Interviewer: A single tryptophan stands out among the helices of this site on the exodeoxyribonuclease 7 small subunit from Anaerolineaceae.

The target is: MTKKTTAITQTPVEELSYEQAYAELDGIVALLEQEQTDLEATIGWFERGQALAKHCQQLLDQAELRIRTLGGELPEDKSDDV

The starting nanobody is: QVQLVESGGGLVQAGGSLRLSCAASGSTSNLRVMGWYRQAPGKQRELVAVIIVGGSISYADSVEGRSTISSDNAKNTVYLQLSSLKPEDTAVYYCNAVVRKSDYSGERDDYWGQGTQVTVSS

Backbone model:
């Protein structure tokens, strides 16, 4: 049986918004920078932090692609008479 | 600036329970981590429990199964429920908060409460 939390559950990384994932990742980094004595907890935080960072990067890549797609879909004859 | 005020400590018999509270006030919009640490006389301060924004929680092995950390974001308050208390749990319990200074800065501030005494008699 894994560790149980009470009223707060760990949301699957893939369900988090960029802002939520970034904020949680930022908190994990803060904890990892502190000197800690619990190796198992440190490993768990590191693993989740890696997943959050990957998720953040994926969301940024998707946003960049969407922005470039929208910019490339704008009619050029509206912005250029030549 | 963040102020942290702990409460709920006291004297309790072994096997008993206490709920500690830590109320945060001030510039709390960028809170990242809140947690509880404790320091017994002659020992180093140690982590008890931590809650990260987003809900990730971790407990020290020494209190696993006997403690529950929770938060009330509307009140900017974090609770630590301690149960099945042992004399070895006697310590000053400190609340800690880590706050990001700005959305565009990597800088963070650590804030600490003044502590609340928990004494467990056998």
């Amino acid at each position: 049986m894994t560790k149980k939390t009470t009223a707060i559950t760990q949301t699957p990384v893939e369900e988090l918004s960029y802002e939520q994932a970034y904020a949680e990742l930022d908190g994990i980094v803060a904890l990892l920078e502190q000197e800690q004595t619990d190796l198992e907890a440190t490993i768990g935080w590191f693993e989740r932090g890696q997943a959050l960072a990957k998720h953040c990067q994926q969301l940024l890549d998707q946003a960049e692609l969407r922005i470039r797609t929208l910019g490339g879909e704008l009619p050029e004859d509206k912005s250029d008479d030549v | 600036q963040v102020q942290l005020v702990e409460s709920g400590g006291g004297l309790v018999q072994a096997g008993g329970s206490l709920r500690l509270s830590c109320a945060a006030s001030g510039s709390t919009s960028n809170l990242r981590v809140m947690g509880w640490y404790r320091q017994a006389p002659g020992k180093q301060r140690e982590l008890v429990a931590v809650i990260i924004v987003g809900g990730s929680i971790s407990y020290a092995d020494s209190v696993e199964g006997r403690s529950t950390i929770s938060s009330d974001n509307a009140k900017n308050t974090v609770y630590l429920q301690l149960s099945s208390l042992k004399p070895e749990d006697t310590a000053v319990y400190y609340c800690n908060a880590v706050v990001r200074k700005s959305d565009y800065s990597g800088e963070r501030d650590d804030y600490w409460g003044q502590g609340t005494q928990v004494t467990v008699s056998s």

How do they meet?

Designer: Every structure and binding effect here is computed, not measured, and numbering is sequential along each chain. The nanobody's CDR2 loop lies against that tryptophan, W45, and the target's E24 and L31. Arginines from CDR1 and CDR3 pair with target D26. Each variant is compared with the baseline, the best design so far.

Interviewer: What do R32F in CDR1 and Y59Q in CDR2 do?

Designer: They are predicted to diminish binding. R32 forms a salt bridge with target D26, which phenylalanine cannot, while Y59 only grazes target D38. The lost charge is a plausible cause, but the variant has no reliable pose to inspect.

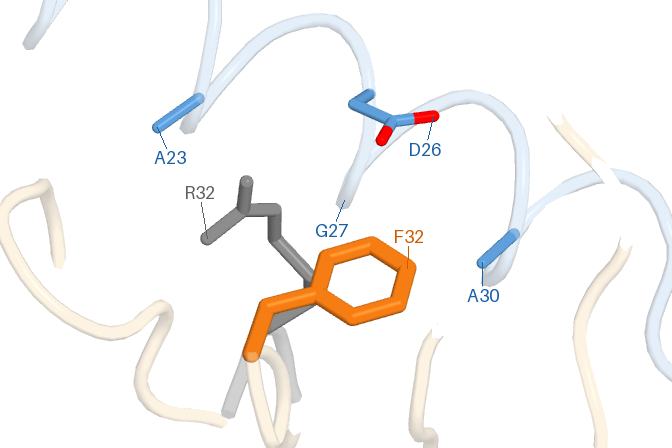
R32F near target A23 and D26, with the old side chain gray, the new one orange and target residues blue. Here and below, any dashes link polar atoms that lie close in one sampled model; the description keeps to bonds found in a majority of the models.

Interviewer: And S56L in CDR2 with G106T in CDR3?

Designer: Predicted binding is essentially unchanged, so the baseline stays. Leucine trades serine's hydrogen bonds to target Q10 and E24 for packing against I28, perhaps an even exchange. Position 106 makes no lasting contact either way.

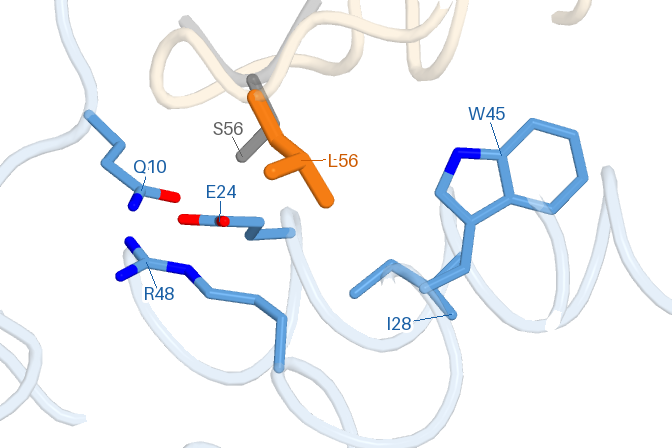
S56L with target Q10, E24 and I28.

Interviewer: What about R100D and R108V, both in CDR3?

Designer: That is a predicted loss, with no dependable pose. Both arginines form salt bridges to target D26, and R108 also to E33. Removing them and adding an aspartate probably suits this acidic patch poorly.

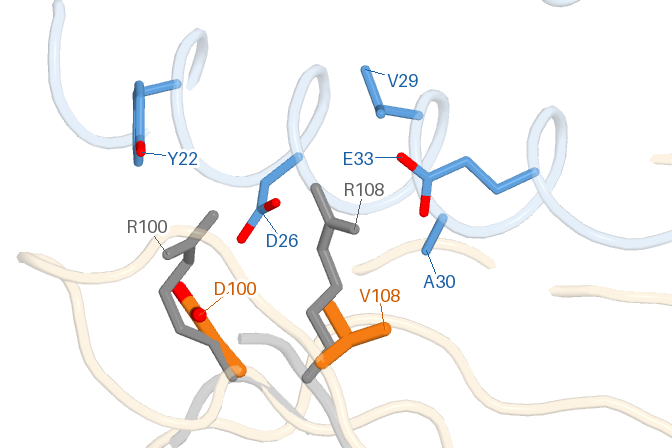
R100D and R108V, overlaid on the earlier pose, with target D26 and E33.

Interviewer: How do G54N and S56I fare in CDR2?

Designer: They are computed to be about neutral and are not kept. Asparagine adds hydrogen bonds to target E24 and the Q20 backbone, while isoleucine replaces serine's hydrogen bonds with packing on E24 and R48. The effects may cancel.

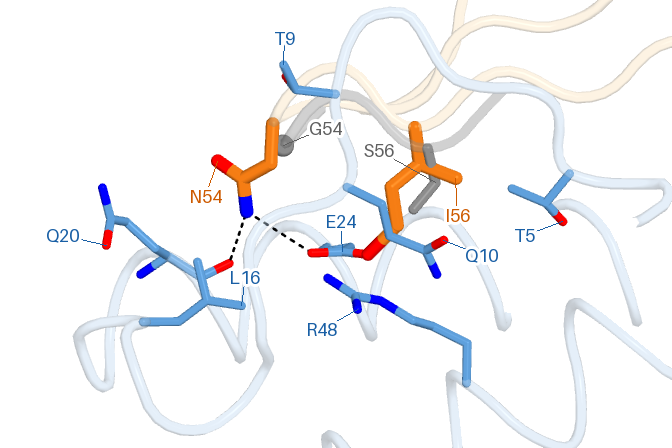
G54N and S56I with target Q20, E24 and R48.

Interviewer: And V50F with G55P, in the same loop?

Designer: This is expected to be a weaker binder. V50 fits against target L31 and W45, and G55 brushes I8 and T9. A bulky ring might crowd the interface, or proline strain the loop, but the pose is too uncertain to tell.

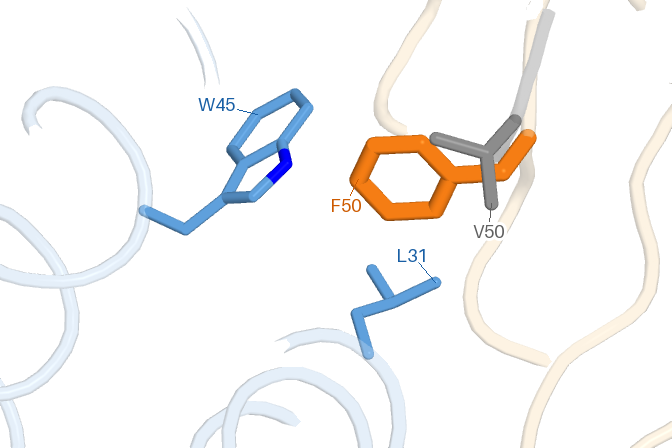
V50F with target L31 and W45.

Interviewer: What happens with I57T in CDR2 and R108H in CDR3?

Designer: Predicted binding is improved, making this the baseline. Histidine gives up arginine's salt bridges but hydrogen-bonds to target D26 and packs on D26 and A30. Threonine loosens the contact with target I8, while the binder's I52 and S56 now reach W45. Neither substitution can be credited alone.

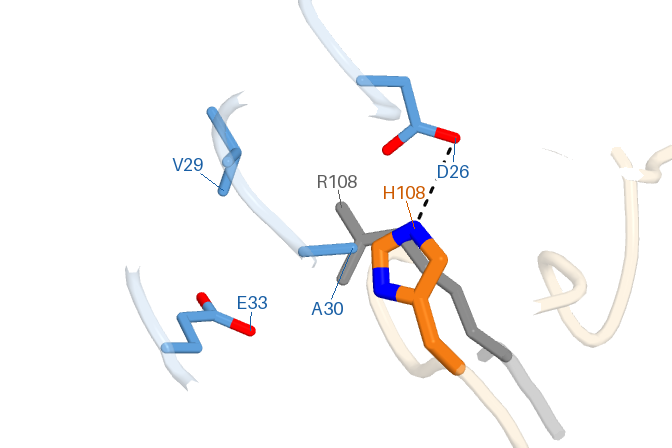
R108H with target D26, A30 and E33.

Interviewer: What about V53I and S56P in CDR2?

Designer: The pair is computed to be unfavorable. Isoleucine loses valine's contact with target A23. Proline keeps touching target W45 and adds E24, but may constrain the loop's backbone.

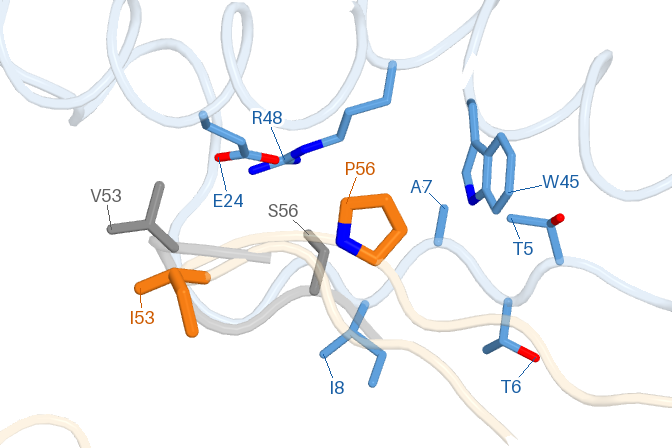
V53I and S56P with target E24, W45 and R48.

Interviewer: And R32K in CDR1 with S58N in CDR2?

Designer: A large predicted loss follows, with no trustworthy pose. R32 lies along target A23, D26 and G27, and S58 against W45. Lysine keeps the charge, so either arginine's shape matters or asparagine fits poorly beside the tryptophan, or both.

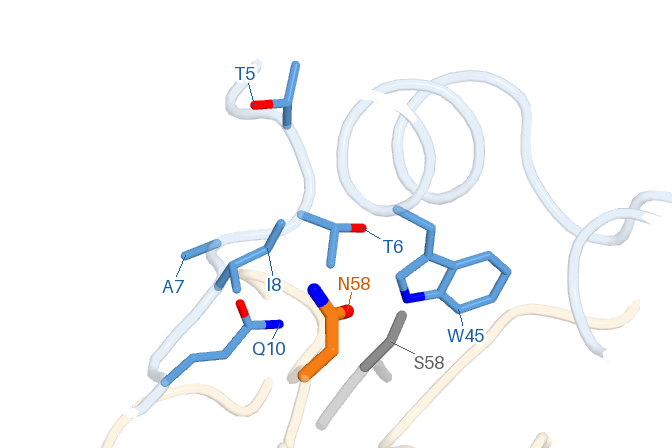
S58N with target I8 and W45.

Interviewer: How about R32N with V53F?

Designer: Predicted binding is sharply reduced, and the placement is again uncertain. Asparagine cannot keep the salt bridge to target D26, and phenylalanine may be too large for valine's spot against A23.

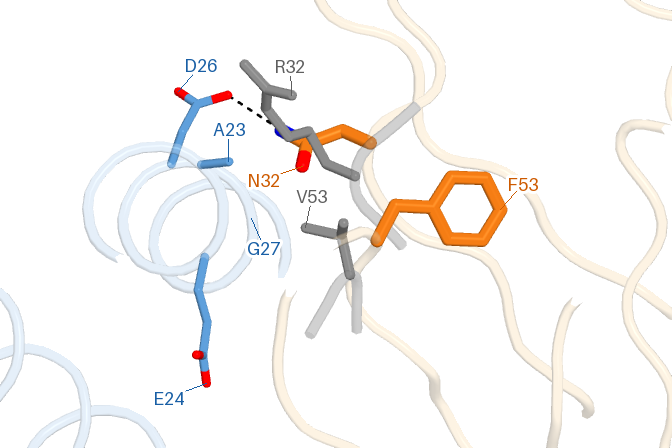
R32N and V53F with target A23 and D26.

Interviewer: What do I52T and G54T do in CDR2?

Designer: They are predicted to boost binding greatly and enter the baseline. Position 52 gives up packing on target G27, I28 and L31 but gains a hydrogen bond to E24. T54, where glycine had no stable contact, also bonds to E24, packs on L16 and Q20, and reaches T11 through a backbone hydrogen bond. The binder's S56 and S58 gain hydrogen bonds to target R48 and W45, respectively. Small hydroxyl side chains seem well suited to surrounding the glutamate.

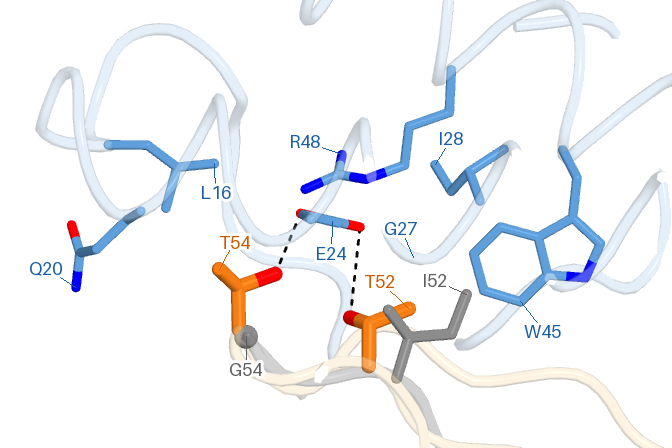
I52T and G54T with target L16, Q20, E24 and W45.

Interviewer: And R32I with T54F?

Designer: That is expected to be a much weaker binder, and no convincing pose emerges. These hydrophobic side chains can supply neither R32's salt bridge to target D26 nor T54's hydrogen bond to E24, which may explain it.

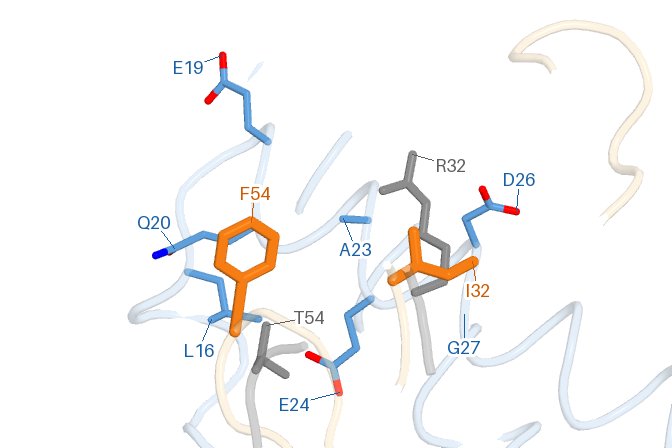
R32I and T54F with target E24 and D26.

Interviewer: What about G55V and S58K in CDR2?

Designer: They are computed to be strongly unfavorable. Lysine still lies against target W45 but lacks serine's hydrogen bond to it. Valine only skims target T9 and Q10, and may resist a turn that glycine allows.

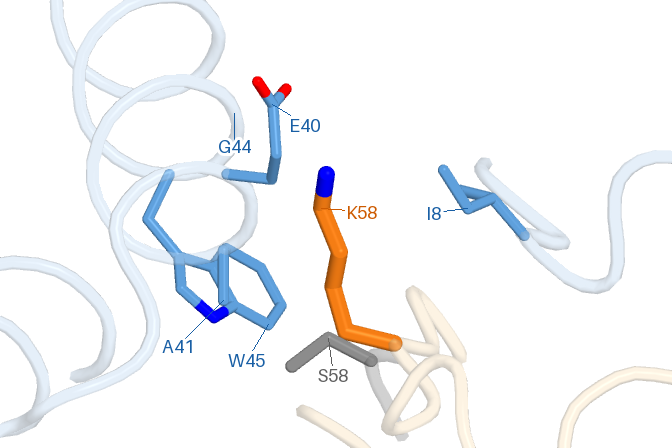
S58K with target A41 and W45.

Interviewer: And T57I in CDR2 with H108V in CDR3?

Designer: Predicted binding is reduced. Position 57 stays loosely in touch with the target's N-terminal loop. Valine loses histidine's hydrogen bond to target D26 and hardly reaches A30, which seems the likelier cost.

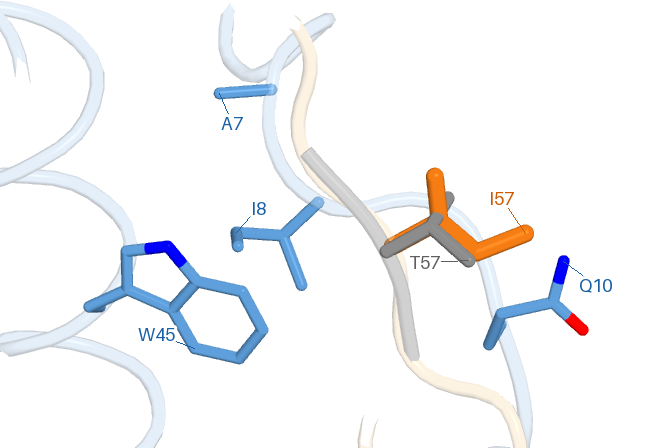
T57I with target A7, I8 and W45.

Interviewer: How does G55F with S56L fare?

Designer: It is predicted to diminish binding substantially. Phenylalanine makes little contact. Leucine packs on target I28 and R48, but serine's hydrogen bonds to E24 and R48 vanish, as does the one from binder T52 to E24. S56L appeared in a neutral variant earlier, so either the new polar network depends on serine or G55F does the damage.

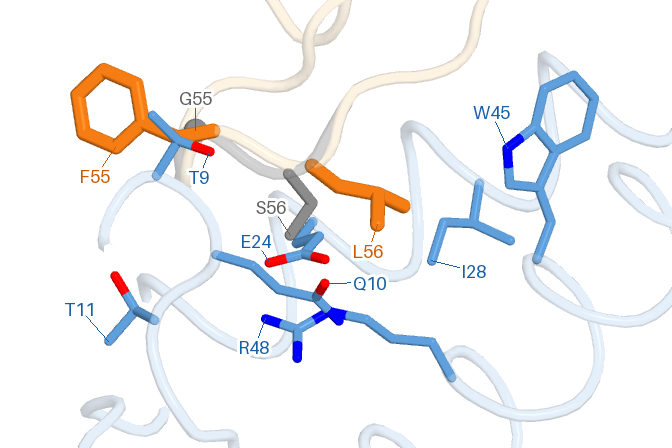
G55F and S56L with target T9, E24, I28 and R48.

Interviewer: What about T57A in CDR2 and V98I in CDR3?

Designer: This is a predicted gain and becomes the baseline. A57 forms a backbone-to-backbone hydrogen bond with target T9, perhaps because a smaller side chain lets the chains approach. V98 only grazes target A30 and Q34, whereas the longer isoleucine packs on both and on L31. Either or both could be responsible.

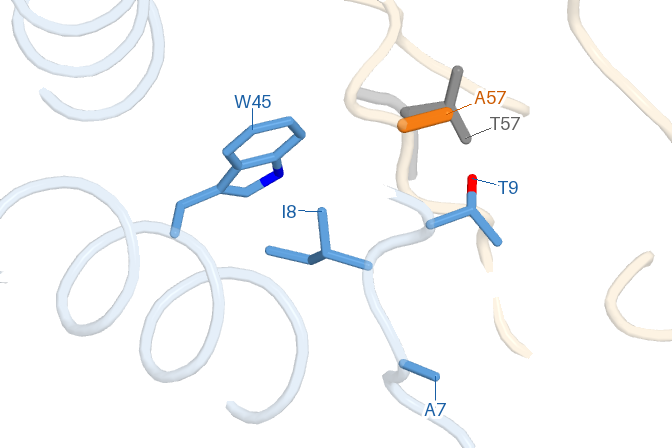
T57A with target I8, T9 and W45.

Interviewer: And S56L with I98N?

Designer: Predicted binding is greatly reduced. Leucine again swaps hydrogen bonds for packing, here on target I28, L31 and W45. Polar asparagine loses isoleucine's contacts, plausibly a poor match for target A30 and L31. The nanobody also shifts, and its R32 leaves target A23 and G27.

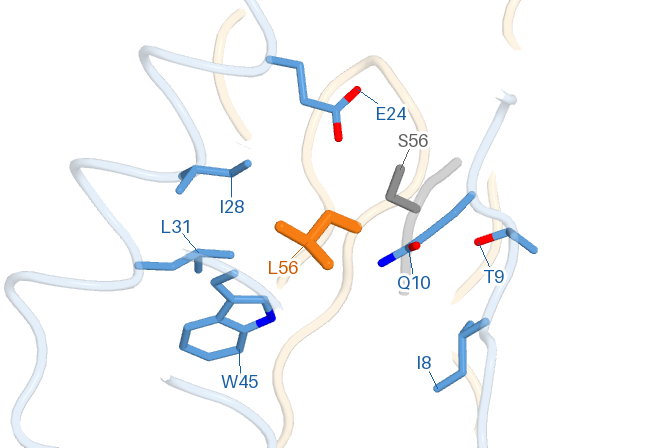
S56L with target E24, I28, L31 and W45.

Interviewer: What do V50A and S58T do in CDR2?

Designer: They are expected to give a far weaker binder. Alanine loses target W45 and scarcely reaches L31. Threonine retains a hydroxyl, yet serine's hydrogen bond to W45 is gone, as is binder T52's to E24. The fit around the tryptophan appears sensitive to a methyl group or two.

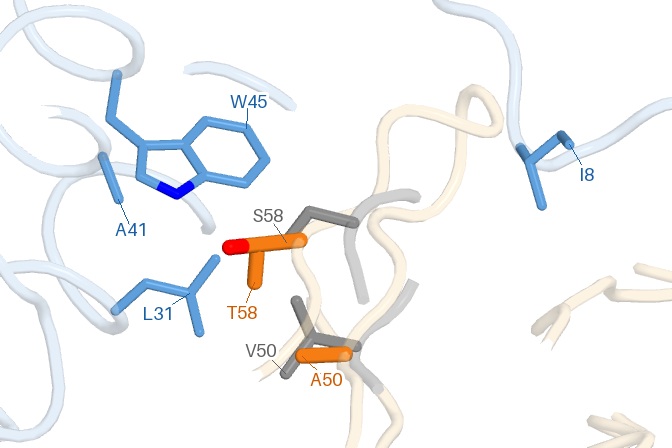
V50A and S58T with target L31 and W45.

Interviewer: Which design comes out best overall?

Designer: The one carrying I52T, G54T, I57A, V98I and R108H relative to the start. It is expected to be a much stronger binder, and its modelled interface is confident.

Its sequence is: QVQLVESGGGLVQAGGSLRLSCAASGSTSNLRVMGWYRQAPGKQRELVAVITVTGSASYADSVEGRSTISSDNAKNTVYLQLSSLKPEDTAVYYCNAIVRKSDYSGEHDDYWGQGTQVTVSS

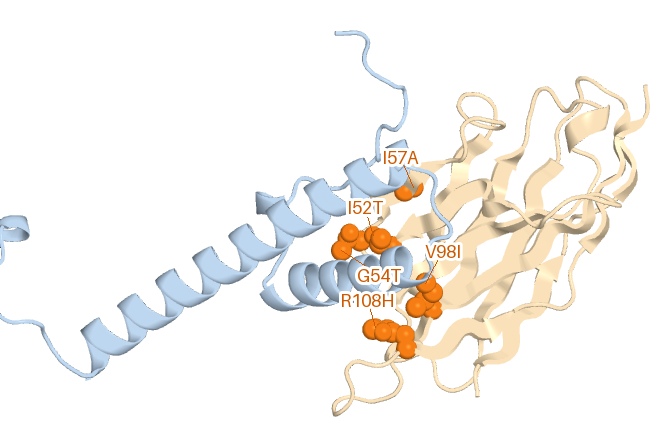
The final complex, with the target pale blue, the binder pale orange and side chains that differ from the start as orange spheres.

Interviewer: So what does this target want from a binder?

Designer: The predictions favor small hydroxyl side chains in CDR2: T52, T54 and S56 around target E24, and S58 bonded to W45. They favor moderately sized hydrophobic residues in three places: V50 against target L31 and W45, V53 against A23, and I98 against A30 and L31. A small residue at binder position 57 goes with backbone pairing to target T9. Target D26 is best met by R32 and R100, with a hydrogen-bonding H108 beside them.

Because substitutions come in pairs, single causes remain inferences. Still, the predictions argue against replacing the binder's R32, G55 or S58, adding negative charge near target D26, putting aromatic rings at binder positions 50, 53 or 54, and trading CDR2's completed hydrogen-bond network for hydrophobic bulk.